# Residue replacements in a minibinder against Entamoeba troponin C

The target is a putative skeletal muscle troponin C from Entamoeba, possibly one domain of it.

Target sequence: MTEADIKQVFDMIDTDHSGYLDIDEFVKACSQLIEGCEKESAVALFHMSDENGDGKMDFNEFKNMIEFYLKNSEEEDPYVLLFKRCDVNGDGVLDKKEVFDILQSIDPKITIQDVNETFDIYDTDKNGSLDFDEYMKMVEDIKSQ

Starting minibinder: GRRRFFEEEEEEDRRRRRRRRQKKLFRLPMLAFLLLIAMVALYRNGISVEEVIERAREIVDELKEKYPDLPDVIERFYDYIVKLFLRLVQ

Predicted starting complex, target first:
Amino acid sequence: MTEADIKQVFDMIDTDHSGYLDIDEFVKACSQLIEGCEKESAVALFHMSDENGDGKMDFNEFKNMIEFYLKNSEEEDPYVLLFKRCDVNGDGVLDKKEVFDILQSIDPKITIQDVNETFDIYDTDKNGSLDFDEYMKMVEDIKSQ
Amino acid sequence: GRRRFFEEEEEEDRRRRRRRRQKKLFRLPMLAFLLLIAMVALYRNGISVEEVIERAREIVDELKEKYPDLPDVIERFYDYIVKLFLRLVQ
Repeated sequence: MTEADIKQVFDMIDTDHSGYLDIDEFVKACSQLIEGCEKESAVALFHMSDENGDGKMDFNEFKNMIEFYLKNSEEEDPYVLLFKRCDVNGDGVLDKKEVFDILQSIDPKITIQDVNETFDIYDTDKNGSLDFDEYMKMVEDIKSQ
Repeated sequence: GRRRFFEEEEEEDRRRRRRRRQKKLFRLPMLAFLLLIAMVALYRNGISVEEVIERAREIVDELKEKYPDLPDVIERFYDYIVKLFLRLVQ
């Protein structure tokens, strides 16, 4: 699989040839590829790829998304994948913004108040961030709901 | 009571099923992109259109064994991937 192969698929999705995929183009492509693909899942994938949060995915971001999923096991929990993707500095913790992004990717109705409640429950050392163990505890509790 | 206990257990079971379904559907869009890119790679390396489609069919049949609760979704995914691939190679 080469960069040129990835580029051809990117160009098919980028129908206006702007050099970027906006969220509507990406969601439309996911819905066409997978009948029954929930909009929320496509939005989550887009946000994981949109590293600067500008609402546009360029080719390098698209390629990085593909390569990231190739490097990670299919057996890996999608919540672990979300943690790895959101921990951009690799320090093993997520701040409130990063947790908000993860929770919103699961349920777009999540508000900042929900994030504050999450930190009240899981940020046991009160340092304003969740470590991996605290994050996984949150995930396990969400899965049991 | 007993009725309340069953209602709580039943709701927990529904939440578990929704999470399992969400997990599977989260991965399927990415697998679709990967399959399409692989088909393009095979075509660019000289594999005939017919053989690319046959190899994609084999992968999709393996996915149906791995995800036996989503066979209709996976079959429609295959049909659409083949349609997109044929559009790319015209």

Every structure and binding outcome here comes from prediction, and none from measurement.

1. The replacement p.Tyr80Arg is expected to enhance affinity. The starting design cannot be placed on the target with confidence, but the mutant can. Arg80, in binder helix 4, hydrogen-bonds to the backbone of target Ser31 and Gln32, and both rests against target Glu35 and forms a salt bridge with it. Its positive charge and multiple hydrogen-bond donors probably suit this patch better than tyrosine does. The mutant becomes the parent.

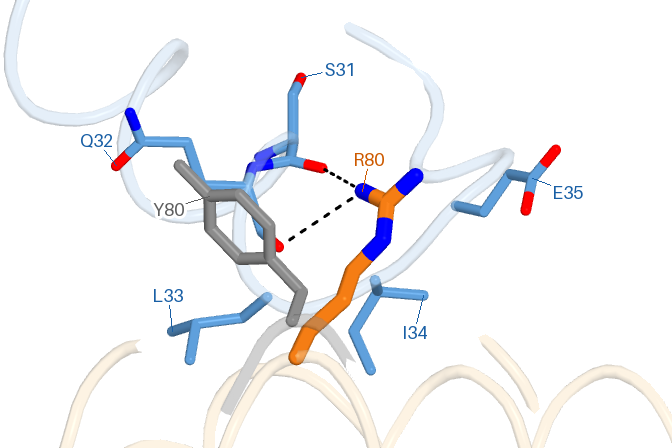
Close-up of p.Tyr80Arg near target Ser31, Gln32 and Glu35, with the old side chain gray, the new one orange and target residues blue. Throughout, dashed lines are the polar contacts of just the one model drawn; the text goes by what most predictions agree on, which may be fewer bonds.

2. With p.Arg27Lys, predicted binding is unchanged. Lysine at this helix 2 position makes the same hydrogen bond to the backbone of target Glu75 as arginine, so either basic residue appears adequate. The parent is kept.

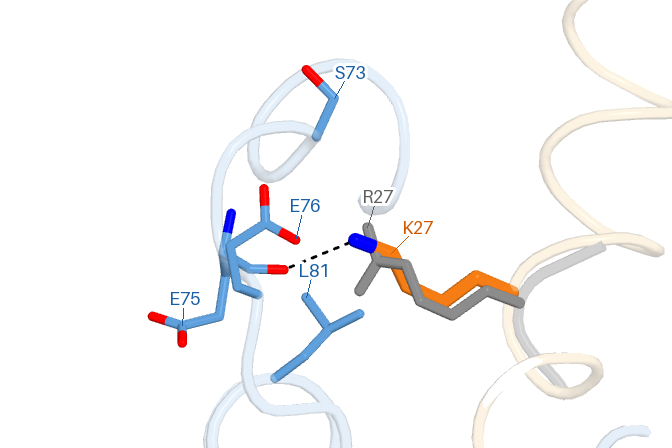
The p.Arg27Lys site with target Ser73, Glu75 and Glu76.

3. The mutant p.Arg27Lys + p.Pro29Phe + p.Phe77Met is expected to bind about as well as the parent, which stays. Lys27 moves its hydrogen bond to the backbone of target Ser73. In helix 2, Pro29 touches target Ile34, whereas Phe29 reaches target Phe26, Cys30, Leu33 and Leu45. Met77 in helix 4 preserves the contact with target Ile34. Binder Arg19 and Lys23 lose contacts, which may offset the added packing.

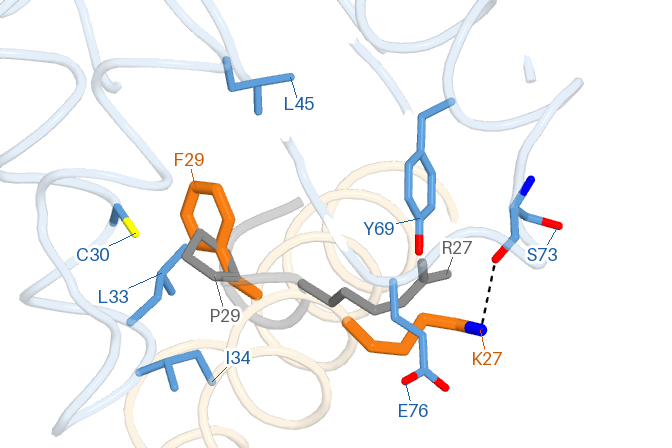
Replacements p.Pro29Phe and p.Arg27Lys with target Cys30, Leu33, Leu45, Ser73 and Glu76.

4. Predicted affinity holds steady with p.Ile81Leu. In helix 4, isoleucine lies against target Leu33, while leucine only grazes it. Binder Arg80 picks up contact with that residue, perhaps compensating. The replacement is not retained.

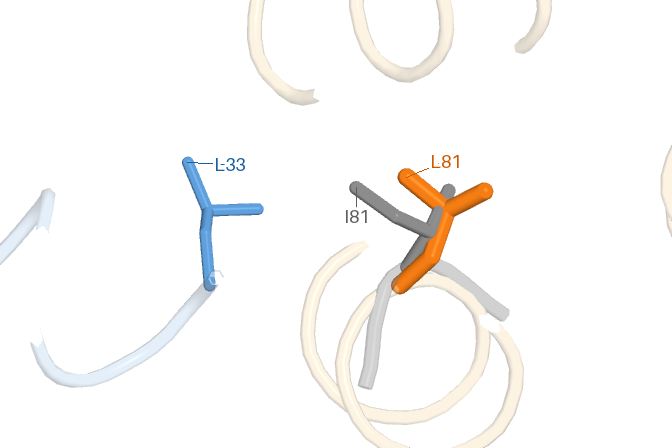
The p.Ile81Leu site beside target Leu33.

5. After p.Arg15Gln, the modelled interaction is about as strong as before. Arg15 in helix 1 hydrogen-bonds to the backbone of the target's terminal Gln145, whereas Gln15 has no lasting contact. Binder Arg19 also releases Gln145, suggesting that bonds to this chain end contribute little. The parent stands.

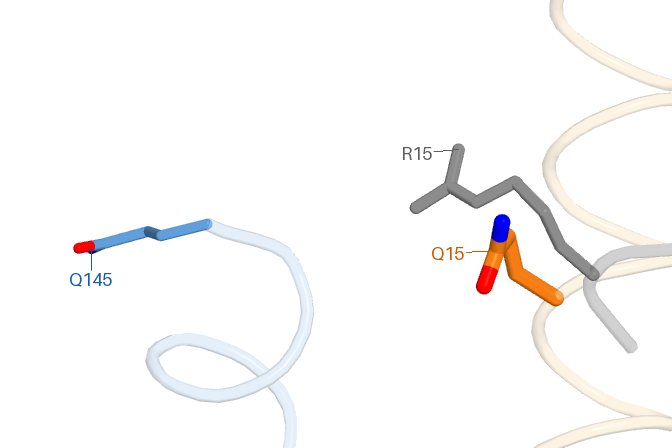
The p.Arg15Gln site and target Gln145.

6. The combination p.Phe26His + p.Arg27Ile + p.Met30His is expected to reduce affinity, and it is discarded. In the parent's helix 2, Phe26 nestles among target Leu45, Pro78, Leu82, Ser105 and Ile106, Met30 meets target Met65 and Tyr69, and Arg27 bonds to the target backbone. The mutant has no reliable placement. Polar histidines plausibly suit these largely hydrophobic sites poorly, although no single replacement can be blamed.

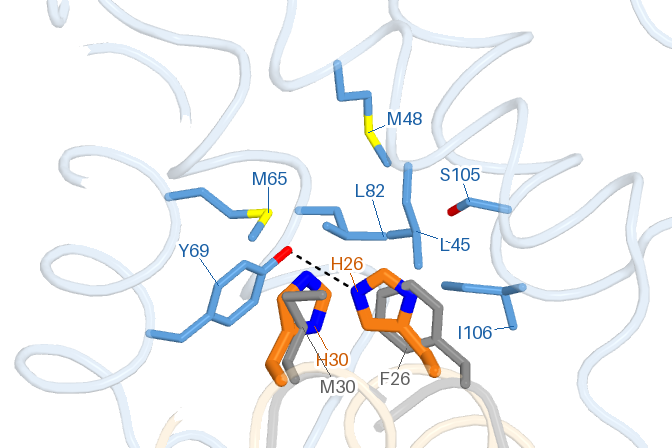
Replacements p.Phe26His and p.Met30His with target Leu45, Met65, Tyr69, Leu82 and Ile106.

7. Predicted affinity decreases sharply with p.Phe33Tyr + p.Ile37Leu + p.Ile81Val. The parent's Phe33 occupies a pocket of target Ile13, Phe26, Ala29, Leu33, Phe62 and Ile66. Its helix 2 neighbor Ile37 fits against target Met1, Asp5, Ile6, Val9 and Ile66, and binder Ile81 touches target Leu33. The mutant's binding position is uncertain. A buried hydroxyl, altered branching or a shorter side chain could each contribute. The parent remains.

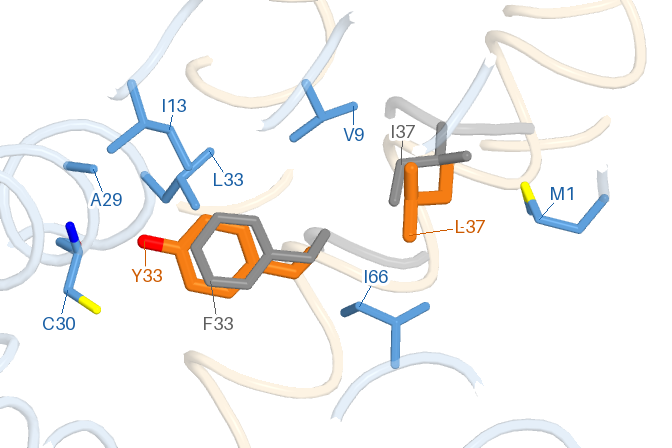
Replacements p.Phe33Tyr and p.Ile37Leu with target Val9, Ile13, Leu33 and Ile66.

8. The mutant p.Leu34His + p.Arg44Phe + p.Phe77Tyr is expected to be a much weaker binder. In the parent, Leu34 of helix 2 covers target Tyr69 and Leu70, Arg44 pairs with target Asp5, and Phe77 contacts target Ile34. The replacements make two hydrophobic contacts more polar and remove the charge needed for a salt bridge, which may together explain why no dependable complex is predicted. None is kept.

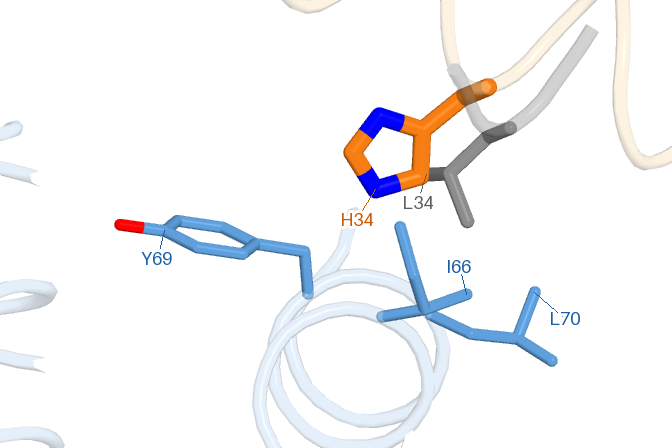
The p.Leu34His site with target Ile66, Tyr69 and Leu70, the mutant overlaid on the parent's pose.

9. With p.Phe5Ala + p.Lys24His + p.Leu31Asp, the modelled interaction gets much stronger. Positions 5 and 24 in helix 1 make no stable target contact before or after. Leu31 in helix 2 also makes none, but Asp31 hydrogen-bonds to target Tyr69, whose hydroxyl is a natural partner for a carboxylate. Binder Arg27 gains contacts with that tyrosine too. The new bond is a plausible contributor, but its effect is not isolated. All three replacements pass into the new parent.

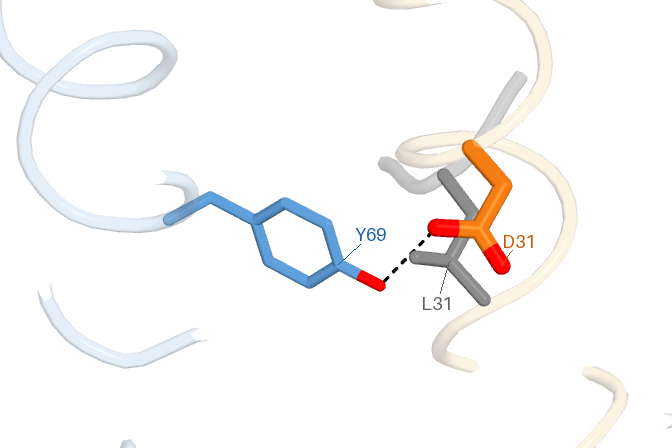
The p.Leu31Asp site facing target Tyr69.

10. The replacement p.Leu88Phe leaves predicted binding essentially unchanged. Near the end of helix 4, Leu88 touches target Met12 and makes a backbone hydrogen bond with target Gln8. Phe88 leans on both but loses that bond, and binder Arg44 loses its own bond to Gln8. The larger ring brings no evident net benefit, so leucine stays.

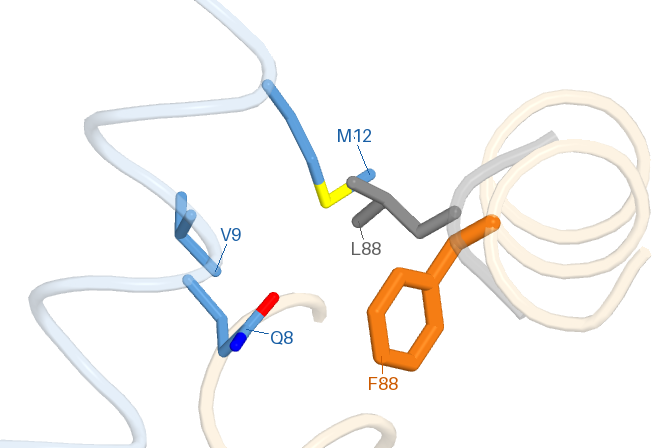
The p.Leu88Phe site with target Gln8, Val9 and Met12.

11. Predicted binding is improved by p.Met30Leu + p.Leu34Ile + p.Leu84Asn. Leu30 retains methionine's contacts with target Leu45, Met65 and Tyr69 but gives up Ile66. Binder Ile34 takes up target Ile66 while still covering Tyr69 and Leu70. In helix 4, Asn84 keeps the contact with target Leu33 but loses Met12. Binder Gln22 also gains a backbone hydrogen bond with target Tyr79. A subtly better fit may be responsible, though the contributions cannot be separated. This mutant becomes the parent.

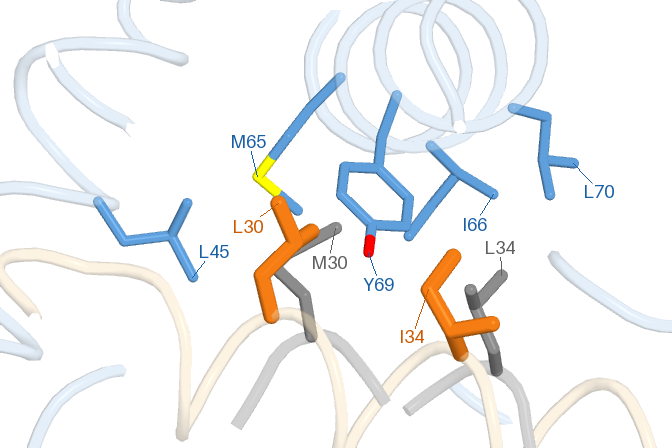
Replacements p.Met30Leu and p.Leu34Ile with target Leu45, Met65, Ile66, Tyr69 and Leu70.

12. The replacement p.Asp69Met is expected to reduce affinity greatly. Neither side chain in this binder loop steadily touches the target, yet binder Gln22 and Leu25 lose target Tyr79, and binder Arg27 loses target Pro78. Local contacts do not explain the result, though aspartate may help hold the loop in shape. The parent is retained.

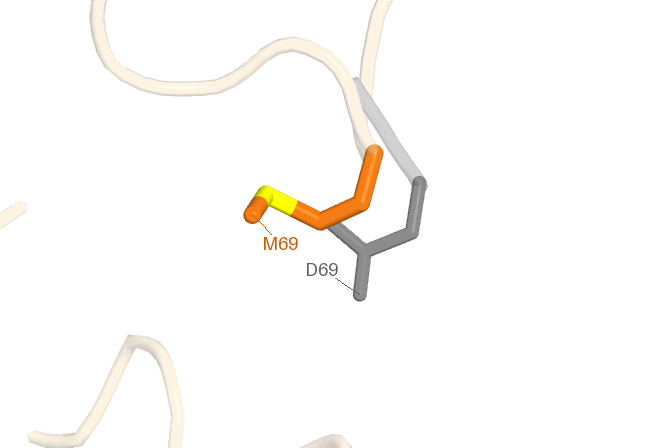
The p.Asp69Met site, with no target residue close enough to draw.

13. For p.Arg2Asn, predicted affinity stays about level. At the start of helix 1, neither residue engages the target consistently, in keeping with the neutral result. The parent keeps Arg2.

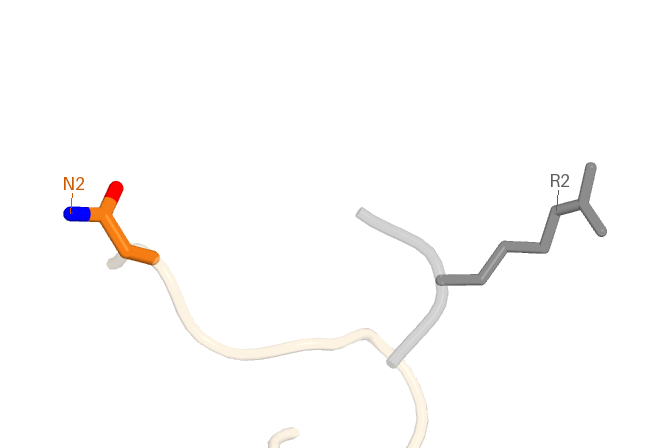
The p.Arg2Asn site, with the parent overlaid on the mutant's pose and no target residue near enough to show.

14. With p.Phe33Tyr alone, the modelled interaction gets far weaker. Phe33 contacts target Ile13, Phe26, Cys30, Leu33 and Leu45. Tyr33 keeps Ile13 and Leu33 but shifts toward Val9 and Ala29, while binder Arg21 loses its salt bridge to target Glu38. The pocket probably accommodates a polar group poorly, which could also account for mutant 7. Phenylalanine stays.

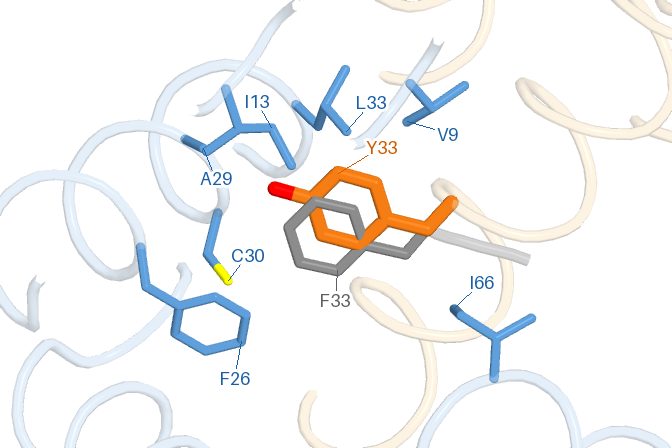
The p.Phe33Tyr site among target Val9, Ile13, Phe26, Ala29, Cys30 and Leu33.

15. The mutant p.Arg17Tyr is expected to be a weaker binder and is set aside. Arg17 in helix 1 only brushes target Glu38, and tyrosine makes no persistent contact. Binder Arg21, Gln22 and Leu25 lose contacts as well. Removing a positive charge near an acidic loop may matter, but so slight a contact does not settle the cause.

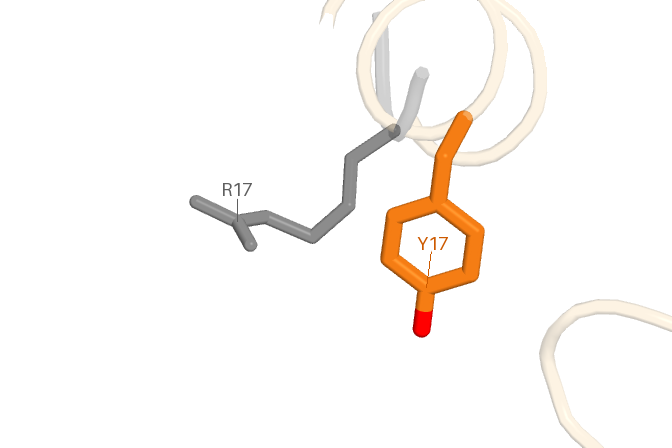
The p.Arg17Tyr site, with the parent overlaid on the mutant's pose and no target residue within drawing range.

16. Predicted binding is greatly reduced by p.Phe33Glu. The ring that fills the pocket around target Ile13, Phe26 and Leu33 gives way to a carboxylate, and the complex can no longer be modelled confidently. Burying a charge among nonpolar residues is costly, so this supports the inference drawn from tyrosine. The parent is unaltered.

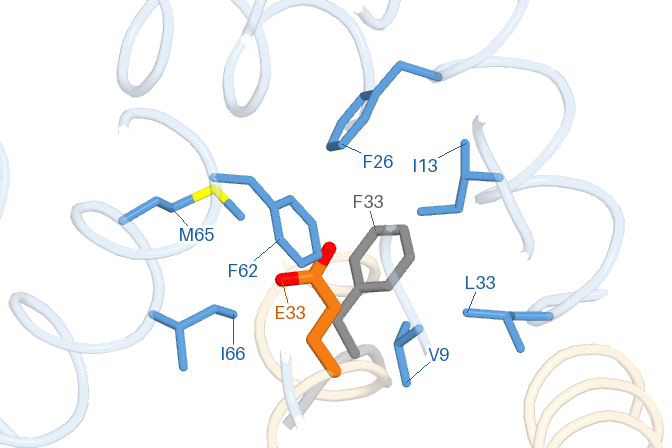
The p.Phe33Glu site with target Ile13, Phe26, Leu33 and Phe62, the mutant overlaid on the parent's pose.

17. With p.Leu30Trp + p.Leu36Phe + p.Val40Asn, all in helix 2, predicted affinity decreases steeply. Trp30 adds target Phe26, Phe62 and Ile66 to leucine's contacts, and Phe36 meets target Val9 and Met12 as Leu36 does. Val40 rests on target Asp5 and Gln8, whereas Asn40 scarcely reaches Gln8. Binder Arg21 and Gln22 lose interactions. Extra bulk may displace the helix, or the lost valine packing may matter. The parent is kept.

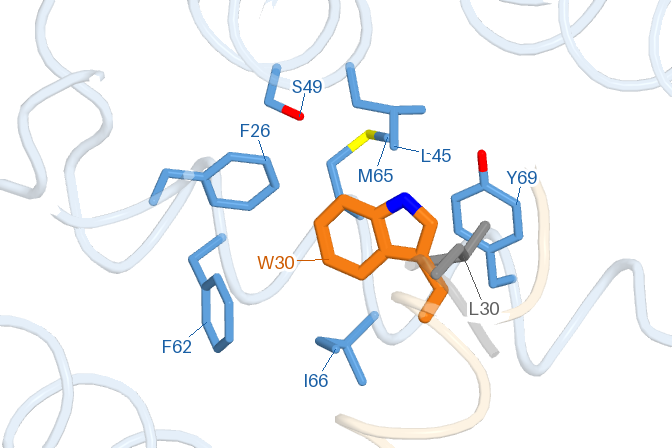
The p.Leu30Trp site with target Phe26, Leu45, Phe62, Met65, Ile66 and Tyr69.

The best design overall is mutant 11, which carries p.Phe5Ala + p.Lys24His + p.Met30Leu + p.Leu31Asp + p.Leu34Ile + p.Tyr80Arg + p.Leu84Asn. Its interface is confidently modelled, and it is expected to be a much stronger binder than the starting design.

Final sequence: GRRRAFEEEEEEDRRRRRRRRQKHLFRLPLDAFILLIAMVALYRNGISVEEVIERAREIVDELKEKYPDLPDVIERFYDRIVKNFLRLVQ

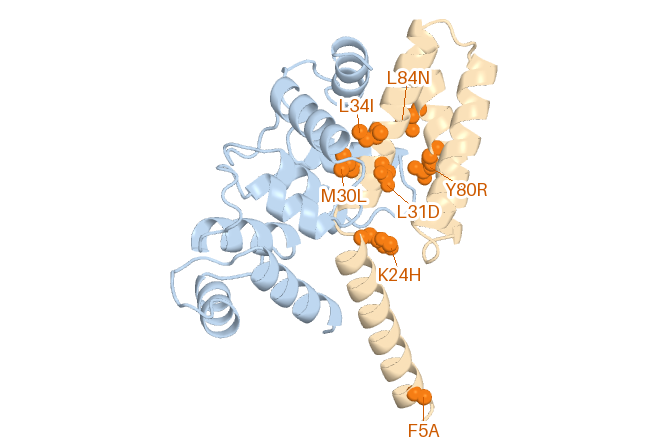
The final complex, with the target pale blue, the binder pale orange and side chains that differ from the start as orange spheres.

For this target, the predictions favor a hydrophobic face on binder helix 2. The clearest preference is phenylalanine at binder position 33, in the pocket of target Ile13, Phe26 and Leu33. Binder Leu25 and Phe26 cover the patch around target Pro78 and Leu82. Medium-sized aliphatic residues at binder positions 30, 34, 36, 37 and 40 complete the face, although the evidence for these comes from combined replacements.

At the rim, the predictions favor complementary polar groups. Binder Arg80, facing target Glu35 and the nearby backbone, has the most direct support. Binder Asp31 bonds to target Tyr69, while binder Arg21 and Arg44 pair with target Glu38 and Asp5. Binder Arg17 and Asp69 are also favored over the alternatives tried, despite little or no contact.

The predictions disfavor polar or charged side chains at binder position 33 and, less certainly, histidine at 26, 30 or 34 and tryptophan at 30. Larger side chains that merely touch more of the target bring no predicted gain here.